User: A phenylalanine sits among leucines and isoleucines on a helical face of my target, an HPt domain-containing protein. I have a nanobody aimed at that face.

Target: MFSSGSSEVNEDSDPSHPGSVDDSTGLPVVPLAEHPILDLAEFQLLEDQVDNPLIARTFAGDFAKLWVKRYEILATAVERGDVAAALNAVLSLRTSSIMVGGVRLAVLAAQLEERIRKSELREARPLLKEVAECGHLTVQELKDSYVLRND

Starting nanobody: QVQLVESGGGLVQAGGSLRLSCAASGSIMDNGVMGWYRQAPGKERELVAAISLSGVGYYADSVKGRFTISRDNAKNTVYLQMNSLKPEDTAVYYCNFVYLFLPPGGLPAEKYWGKGTPVTVSS

Modelled complex:
Amino acid sequence: MFSSGSSEVNEDSDPSHPGSVDDSTGLPVVPLAEHPILDLAEFQLLEDQVDNPLIARTFAGDFAKLWVKRYEILATAVERGDVAAALNAVLSLRTSSIMVGGVRLAVLAAQLEERIRKSELREARPLLKEVAECGHLTVQELKDSYVLRND
Amino acid sequence: QVQLVESGGGLVQAGGSLRLSCAASGSIMDNGVMGWYRQAPGKERELVAAISLSGVGYYADSVKGRFTISRDNAKNTVYLQMNSLKPEDTAVYYCNFVYLFLPPGGLPAEKYWGKGTPVTVSS
Repeated sequence: MFSSGSSEVNEDSDPSHPGSVDDSTGLPVVPLAEHPILDLAEFQLLEDQVDNPLIARTFAGDFAKLWVKRYEILATAVERGDVAAALNAVLSLRTSSIMVGGVRLAVLAAQLEERIRKSELREARPLLKEVAECGHLTVQELKDSYVLRND
Repeated sequence: QVQLVESGGGLVQAGGSLRLSCAASGSIMDNGVMGWYRQAPGKERELVAAISLSGVGYYADSVKGRFTISRDNAKNTVYLQMNSLKPEDTAVYYCNFVYLFLPPGGLPAEKYWGKGTPVTVSS
């Protein structure tokens, strides 16, 4: 049984109040556009957990390489109404986005996850376009930053 | 939970080649990175090469162009092909596996180390 590692929303994480923290992402509850595409301070948390920064870079390279395939699995599951497959794919997206510092993508993935859990797949479809665009930008920013830049 | 067994070390002349293997047993998750480290006597352990599940590999500058890391996912095995070996490559080589369970806001990394395989490069 999947437990998202998040508890039910409690008083300290009420999304309707300024300054709240979202339990599913651990990120502040603010408008989507206030989250940066890439938050290098979040990526630094990954760097601090591993013995060498090249290990963290390897995780990020993996994210960038698999992005298109990961998105296509998610989008196909949503399009065909497969709630279980869609949930599996969006949970993987949310967690890997946080890991590499893709904080805006993580918030979008959490919004999509909520729709999928409620079996509201029609309402989930517009979010897929935003996820695709944000994921592309996340990969591009990783490649343009010190994380994956080859110079 | 995960056990790593290195093999392939030994004595080789400068300019020679060796291929190290690291076989992983136990539950391997699909979100991990395998790596090779080395430690020469009196020196700190240093990363040599790392490879992701998807095959993205990275190398320390000192071994670029001479060493190649590769992975056989069906056998849960990682290889380090070491060509053009130099006496300064002499060390104990360790296999390492790192994976992350990522609850929101947390990053508990699990790290596993092999016991090492010695490599001696004679001049």

Expert: Everything here, structures and outcomes alike, comes from prediction rather than binding experiments. Numbering runs sequentially along each chain, not by an antibody scheme. Substitutions are always in the nanobody, and the residues they contact are the target's. Each step builds on the best design so far, the incumbent.

User: In CDR2, S54 hydrogen-bonds to D62 and K65 and touches L66; in CDR3, L102 touches T95. Do S54T and L102V leave the target more firmly bound?

Expert: No, less firmly, the prediction says. No reliable pose emerges. Both add branching near the backbone, which may fit poorly, but neither can be singled out.

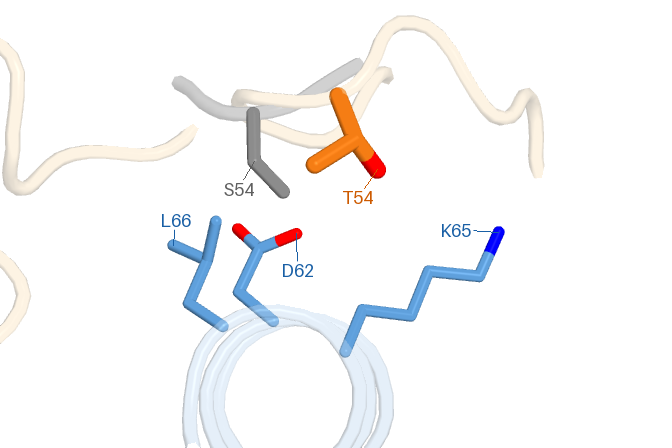
S54T beside target D62, K65 and L66, with the old side chain gray, the new one orange and target residues blue. Dashes in these pictures mark polar contacts in a single prediction; the text goes by what most predictions agree on, which may be fewer bonds.

User: L100 in CDR3 rests against L46, F59 and M99. Does the L100F variant bind more tightly?

Expert: Yes, it is predicted to, and becomes the incumbent. F100 keeps those partners and adds V50 and I55, while nanobody V98 also meets I55. The larger ring probably fills this hydrophobic patch better.

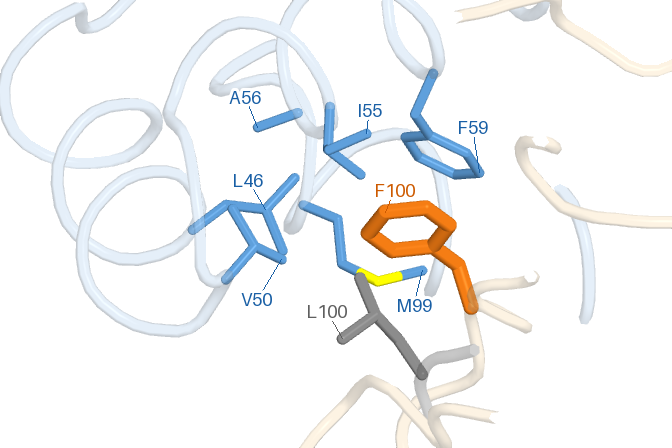
L100F among target L46, V50, I55, F59 and M99.

User: K111 in CDR3 forms a salt bridge with D51. How does K111H affect the bound state?

Expert: The modelled complex is greatly destabilised, with no dependable pose. Histidine is shorter and mostly neutral, but that alone needn't explain so large a drop.

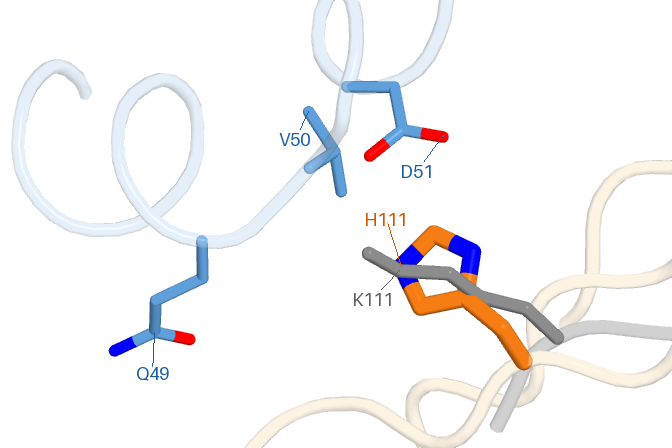
K111H near target Q49, V50 and D51.

User: Y58 in CDR2 lies against L54, R57 and T58, and L107 in CDR3 grazes Q49. Is the hold firmer with Y58N and L107P?

Expert: Yes, firmer in the prediction, and both carry forward. N58 keeps L54 and hydrogen-bonds to T58; P107 makes no consistent contact. The new bond or a stiffer loop could be responsible.

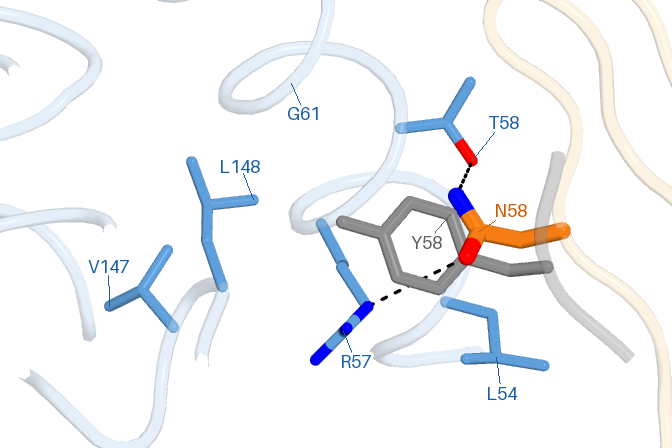
Y58N beside target L54, R57 and T58.

User: A50 in CDR2 touches T58, and A109 in CDR3 brushes Q49. Is binding tighter with A50L and A109S?

Expert: No, it is predicted to be far weaker. L50 trades T58 for L54 and I55, and S109 has no steady partner. Nanobody V33 and L47 lose I55, and Y37 loses D51, so leucine may crowd its neighbours.

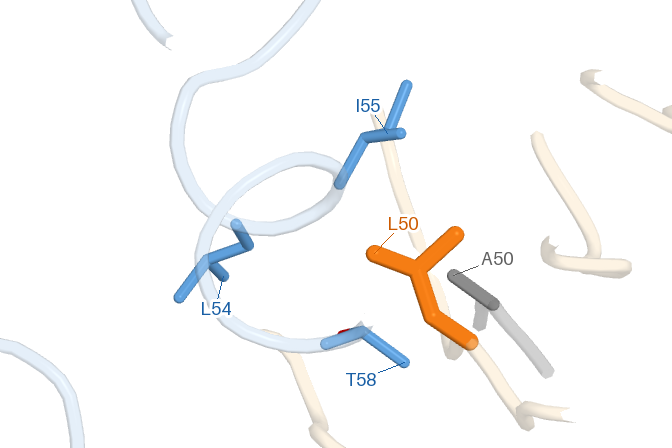
A50L beside target L54, I55 and T58.

User: What do S54Q and F100M do to the complex, given serine's bonds to D62 and K65 and the ring's hydrophobic contacts?

Expert: They sharply destabilise it in the model, leaving no trustworthy pose. Glutamine may be too long for serine's bonds, though this step cannot separate the substitutions.

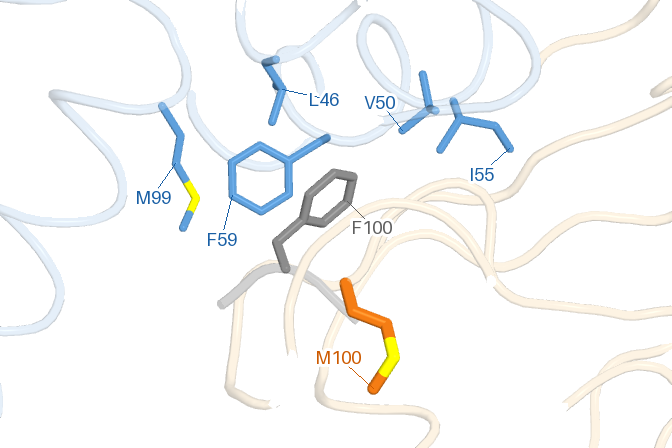
F100M laid onto the earlier design's pose, near target L46, I55, F59 and M99.

User: V33 in CDR1 contacts I55, T58 and F59, and S52 in CDR2 hydrogen-bonds to D62. Do V33I and S52D firm up the grip?

Expert: No, the predicted grip is much looser, and the pose uncertain. An aspartate facing D62 would plausibly be repelled, although V33I comes with it.

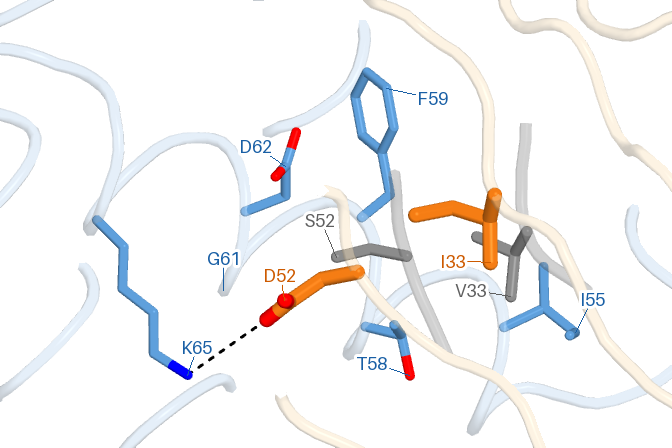
V33I and S52D near target I55, T58, F59 and D62.

User: Does F100N, replacing the ring that touches L46, V50, I55, F59 and M99, bind more tightly?

Expert: No, far less tightly by prediction, with no convincing pose. A small polar amide is probably a poor partner for those greasy side chains.

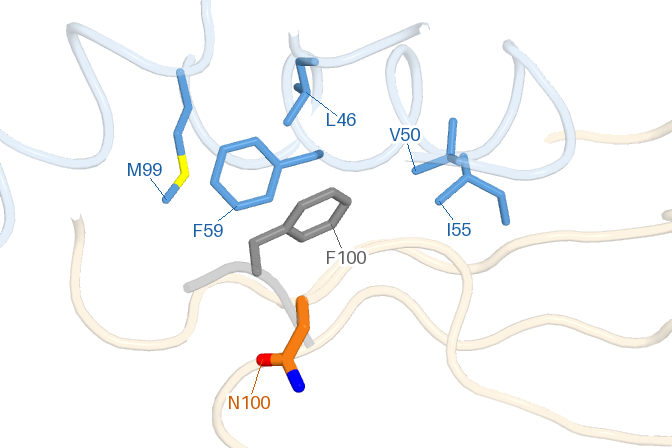
F100N laid onto the earlier design's pose, near target L46, I55, F59 and M99.

User: In CDR3, P103 has no regular partner and P108 touches Q49. What is the impact of P103E and P108R?

Expert: The computed bound state is stabilised, making this the incumbent. E103 stays free and R108 only skims Q49, but nanobody P107 now packs against L45, L46 and M99. Removing the two prolines may let the loop settle there.

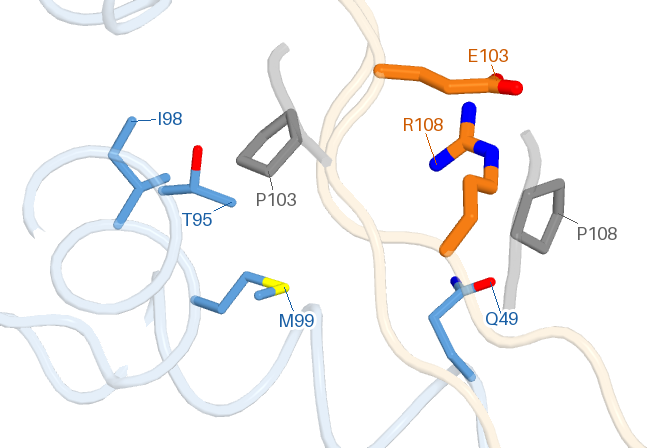
P103E and P108R with target Q49, T95, I98 and M99.

User: V33 sits on I55, T58 and F59; K111 pairs with D51 and bonds to Q49's backbone. Do V33I and K111R hold the target more firmly?

Expert: No, about as firmly in the model, so the incumbent stays. I33 keeps valine's partners, and R111 keeps the salt bridge without the backbone bond. Nanobody Y37 and N58 gain hydrogen bonds to D51 and R57. Isoleucine's acceptability points to S52D as the earlier problem.

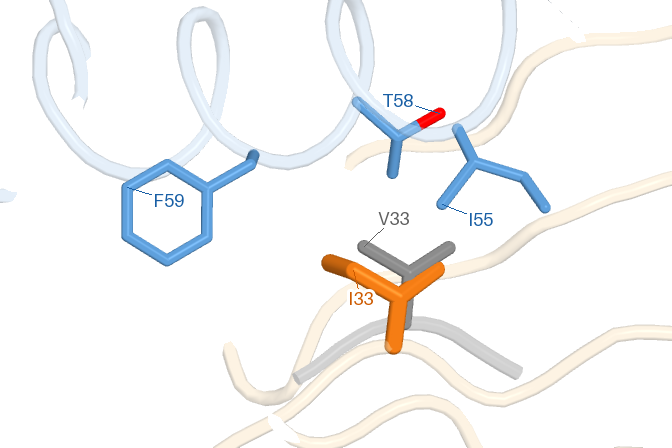
V33I against target I55, T58 and F59.

User: In CDR3, V98 touches I55, and L102 touches T95 and I98. Do V98R and L102R tighten binding?

Expert: No, predicted binding weakens. R98 forms a salt bridge with D51 and R102 with E42, but nanobody K111 loses both its bonds and P107 loses M99. The new charge pairs apparently don't repay the disruption.

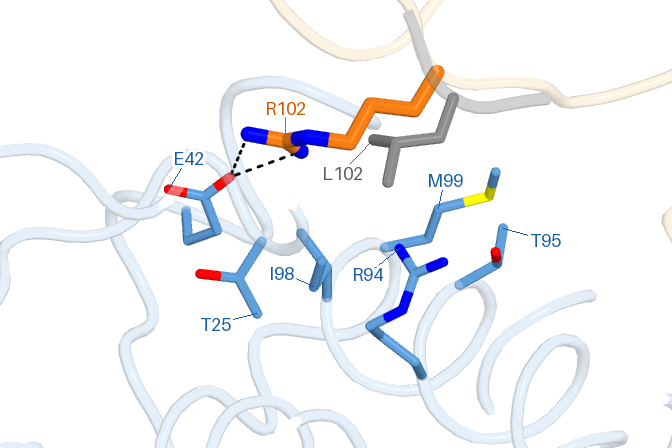
L102R near target E42, T95 and I98.

User: M29 in CDR1 has no stable contact, while K111 engages Q49 and D51. How does the complex respond to M29S and K111N?

Expert: Its modelled stability is essentially unaltered, and neither is kept. Neither new residue holds a contact, so the salt bridge looks dispensable here, and losing it doesn't readily explain histidine's result.

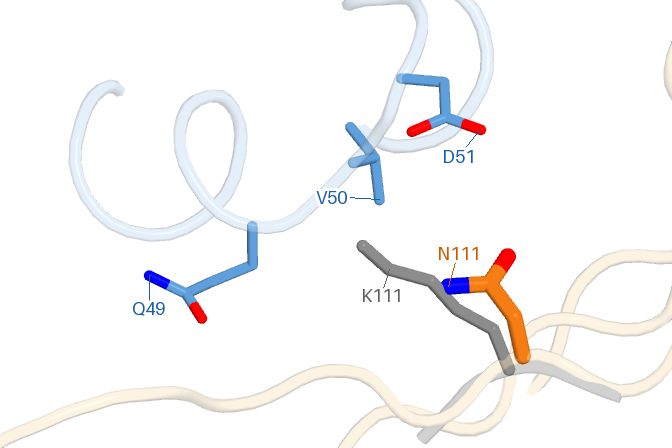
K111N near target Q49, V50 and D51.

User: S52 bonds to D62, and P107 lies on L45, L46 and M99. Is the target held more firmly with S52Y and P107Y?

Expert: No, much less firmly, as computed. Y52 touches F59 and D62 without the hydrogen bond. Y107 gains bonds to L46 and Q49 but leaves L45. Nanobody V33 loses F59, A50 loses T58, and S54 loses its K65 bond, suggesting that the added bulk displaces the fit.

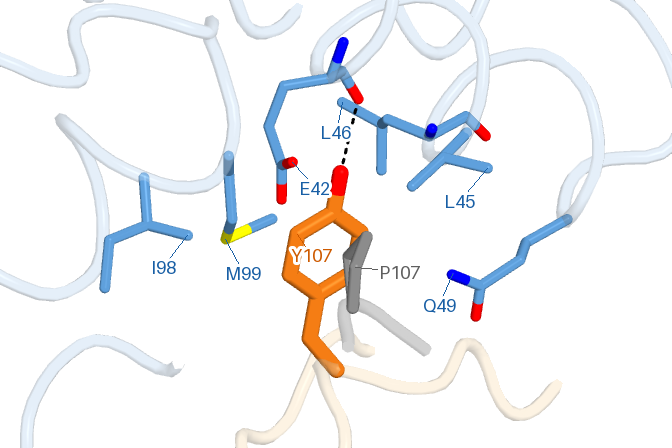
P107Y among target L45, L46, Q49, I98 and M99.

User: With A50 on T58 and P107 on L45, L46 and M99, do A50H and P107T give tighter binding?

Expert: No, the prediction is far weaker binding. H50 reaches L54 and I55 and hydrogen-bonds to T58, while T107 loses L45. Crowding at 50 or a floppier loop could outweigh the additions.

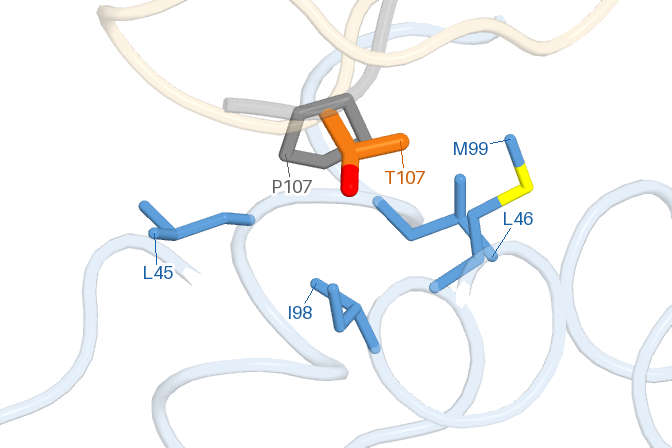
P107T near target L45, L46 and M99.

User: What happens to the bound state when A50Y replaces the alanine on T58 and F100A removes the ring from the hydrophobic patch?

Expert: It is heavily destabilised in the model. Y50 touches only I55, which nanobody V33 loses, and A100 retains only F59. Excess bulk at 50 and a cavity at 100 may both contribute.

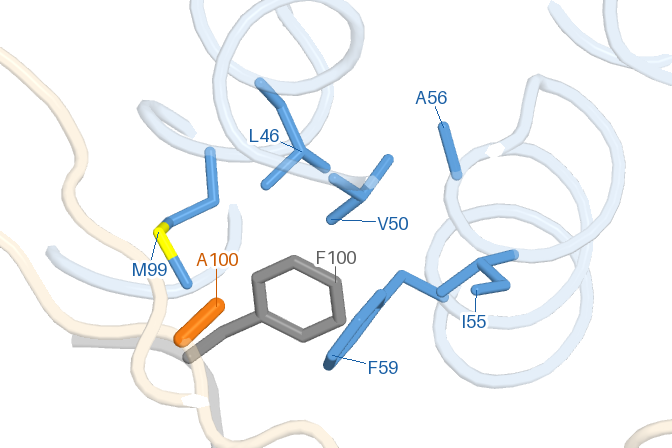
F100A among target L46, V50, I55, F59 and M99.

User: G55 in CDR2 just reaches K65, and F100 spans the patch around F59. Do G55D and F100M make the hold firmer?

Expert: No, about equally firm by prediction, so the incumbent stands. D55 still only grazes K65. M100 keeps L46 and F59, while nanobody N31 gains F59 and N58 bonds to R57. Methionine seems hydrophobic enough here, casting suspicion on S54Q in the earlier pairing.

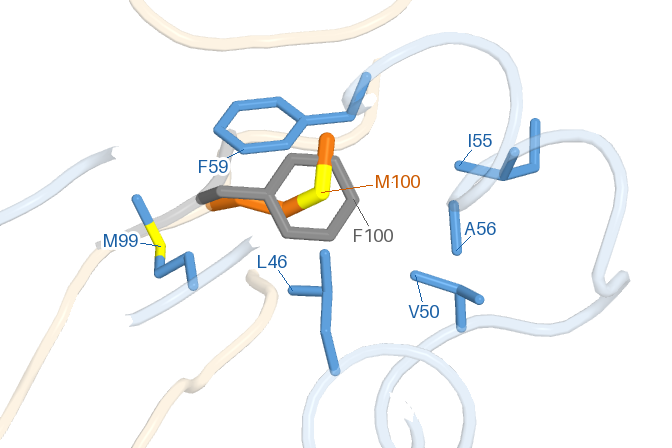
F100M among target L46, V50, I55, F59 and M99.

User: Which design comes out best, and what does this target want?

Expert: The best carries Y58N, L100F, P103E, L107P and P108R. It is predicted to bind far better than the start, with a confidently modelled interface.

Final nanobody: QVQLVESGGGLVQAGGSLRLSCAASGSIMDNGVMGWYRQAPGKERELVAAISLSGVGNYADSVKGRFTISRDNAKNTVYLQMNSLKPEDTAVYYCNFVYFFLEPGGPRAEKYWGKGTPVTVSS

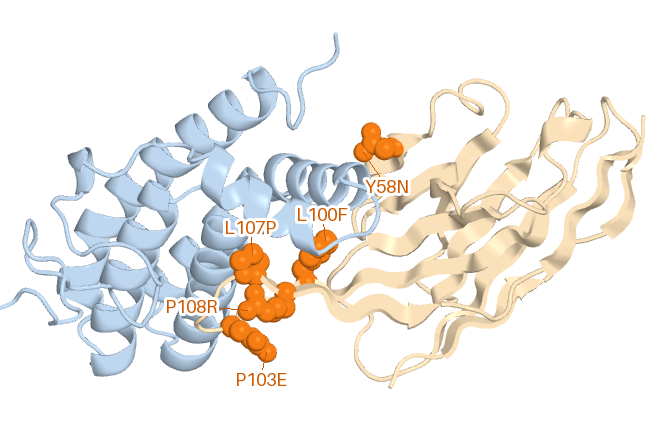
The final complex, target pale blue and nanobody pale orange, with side chains that differ from the start as orange spheres.

The predictions favor a large hydrophobic side chain at nanobody position 100, against target L46, V50, I55, F59 and M99. Phenylalanine is the only substitution shown to help alone, though methionine appears tolerable. Around it, they favor valine or isoleucine at 33, V98 on I55, L102 on T95 and I98, and P107 on L45, L46 and M99.

In CDR2 they favor small residues: alanine at 50, serines at 52 and 54 bonding to target D62, and asparagine at 58 bonding to target T58. Position 111 accepts lysine, arginine or asparagine.

They disfavor asparagine at 100 and histidine at 111. On evidence from paired substitutions, they also disfavor bulk at 50, 52 or 54, an acid facing D62, and arginines at 98 and 102 together.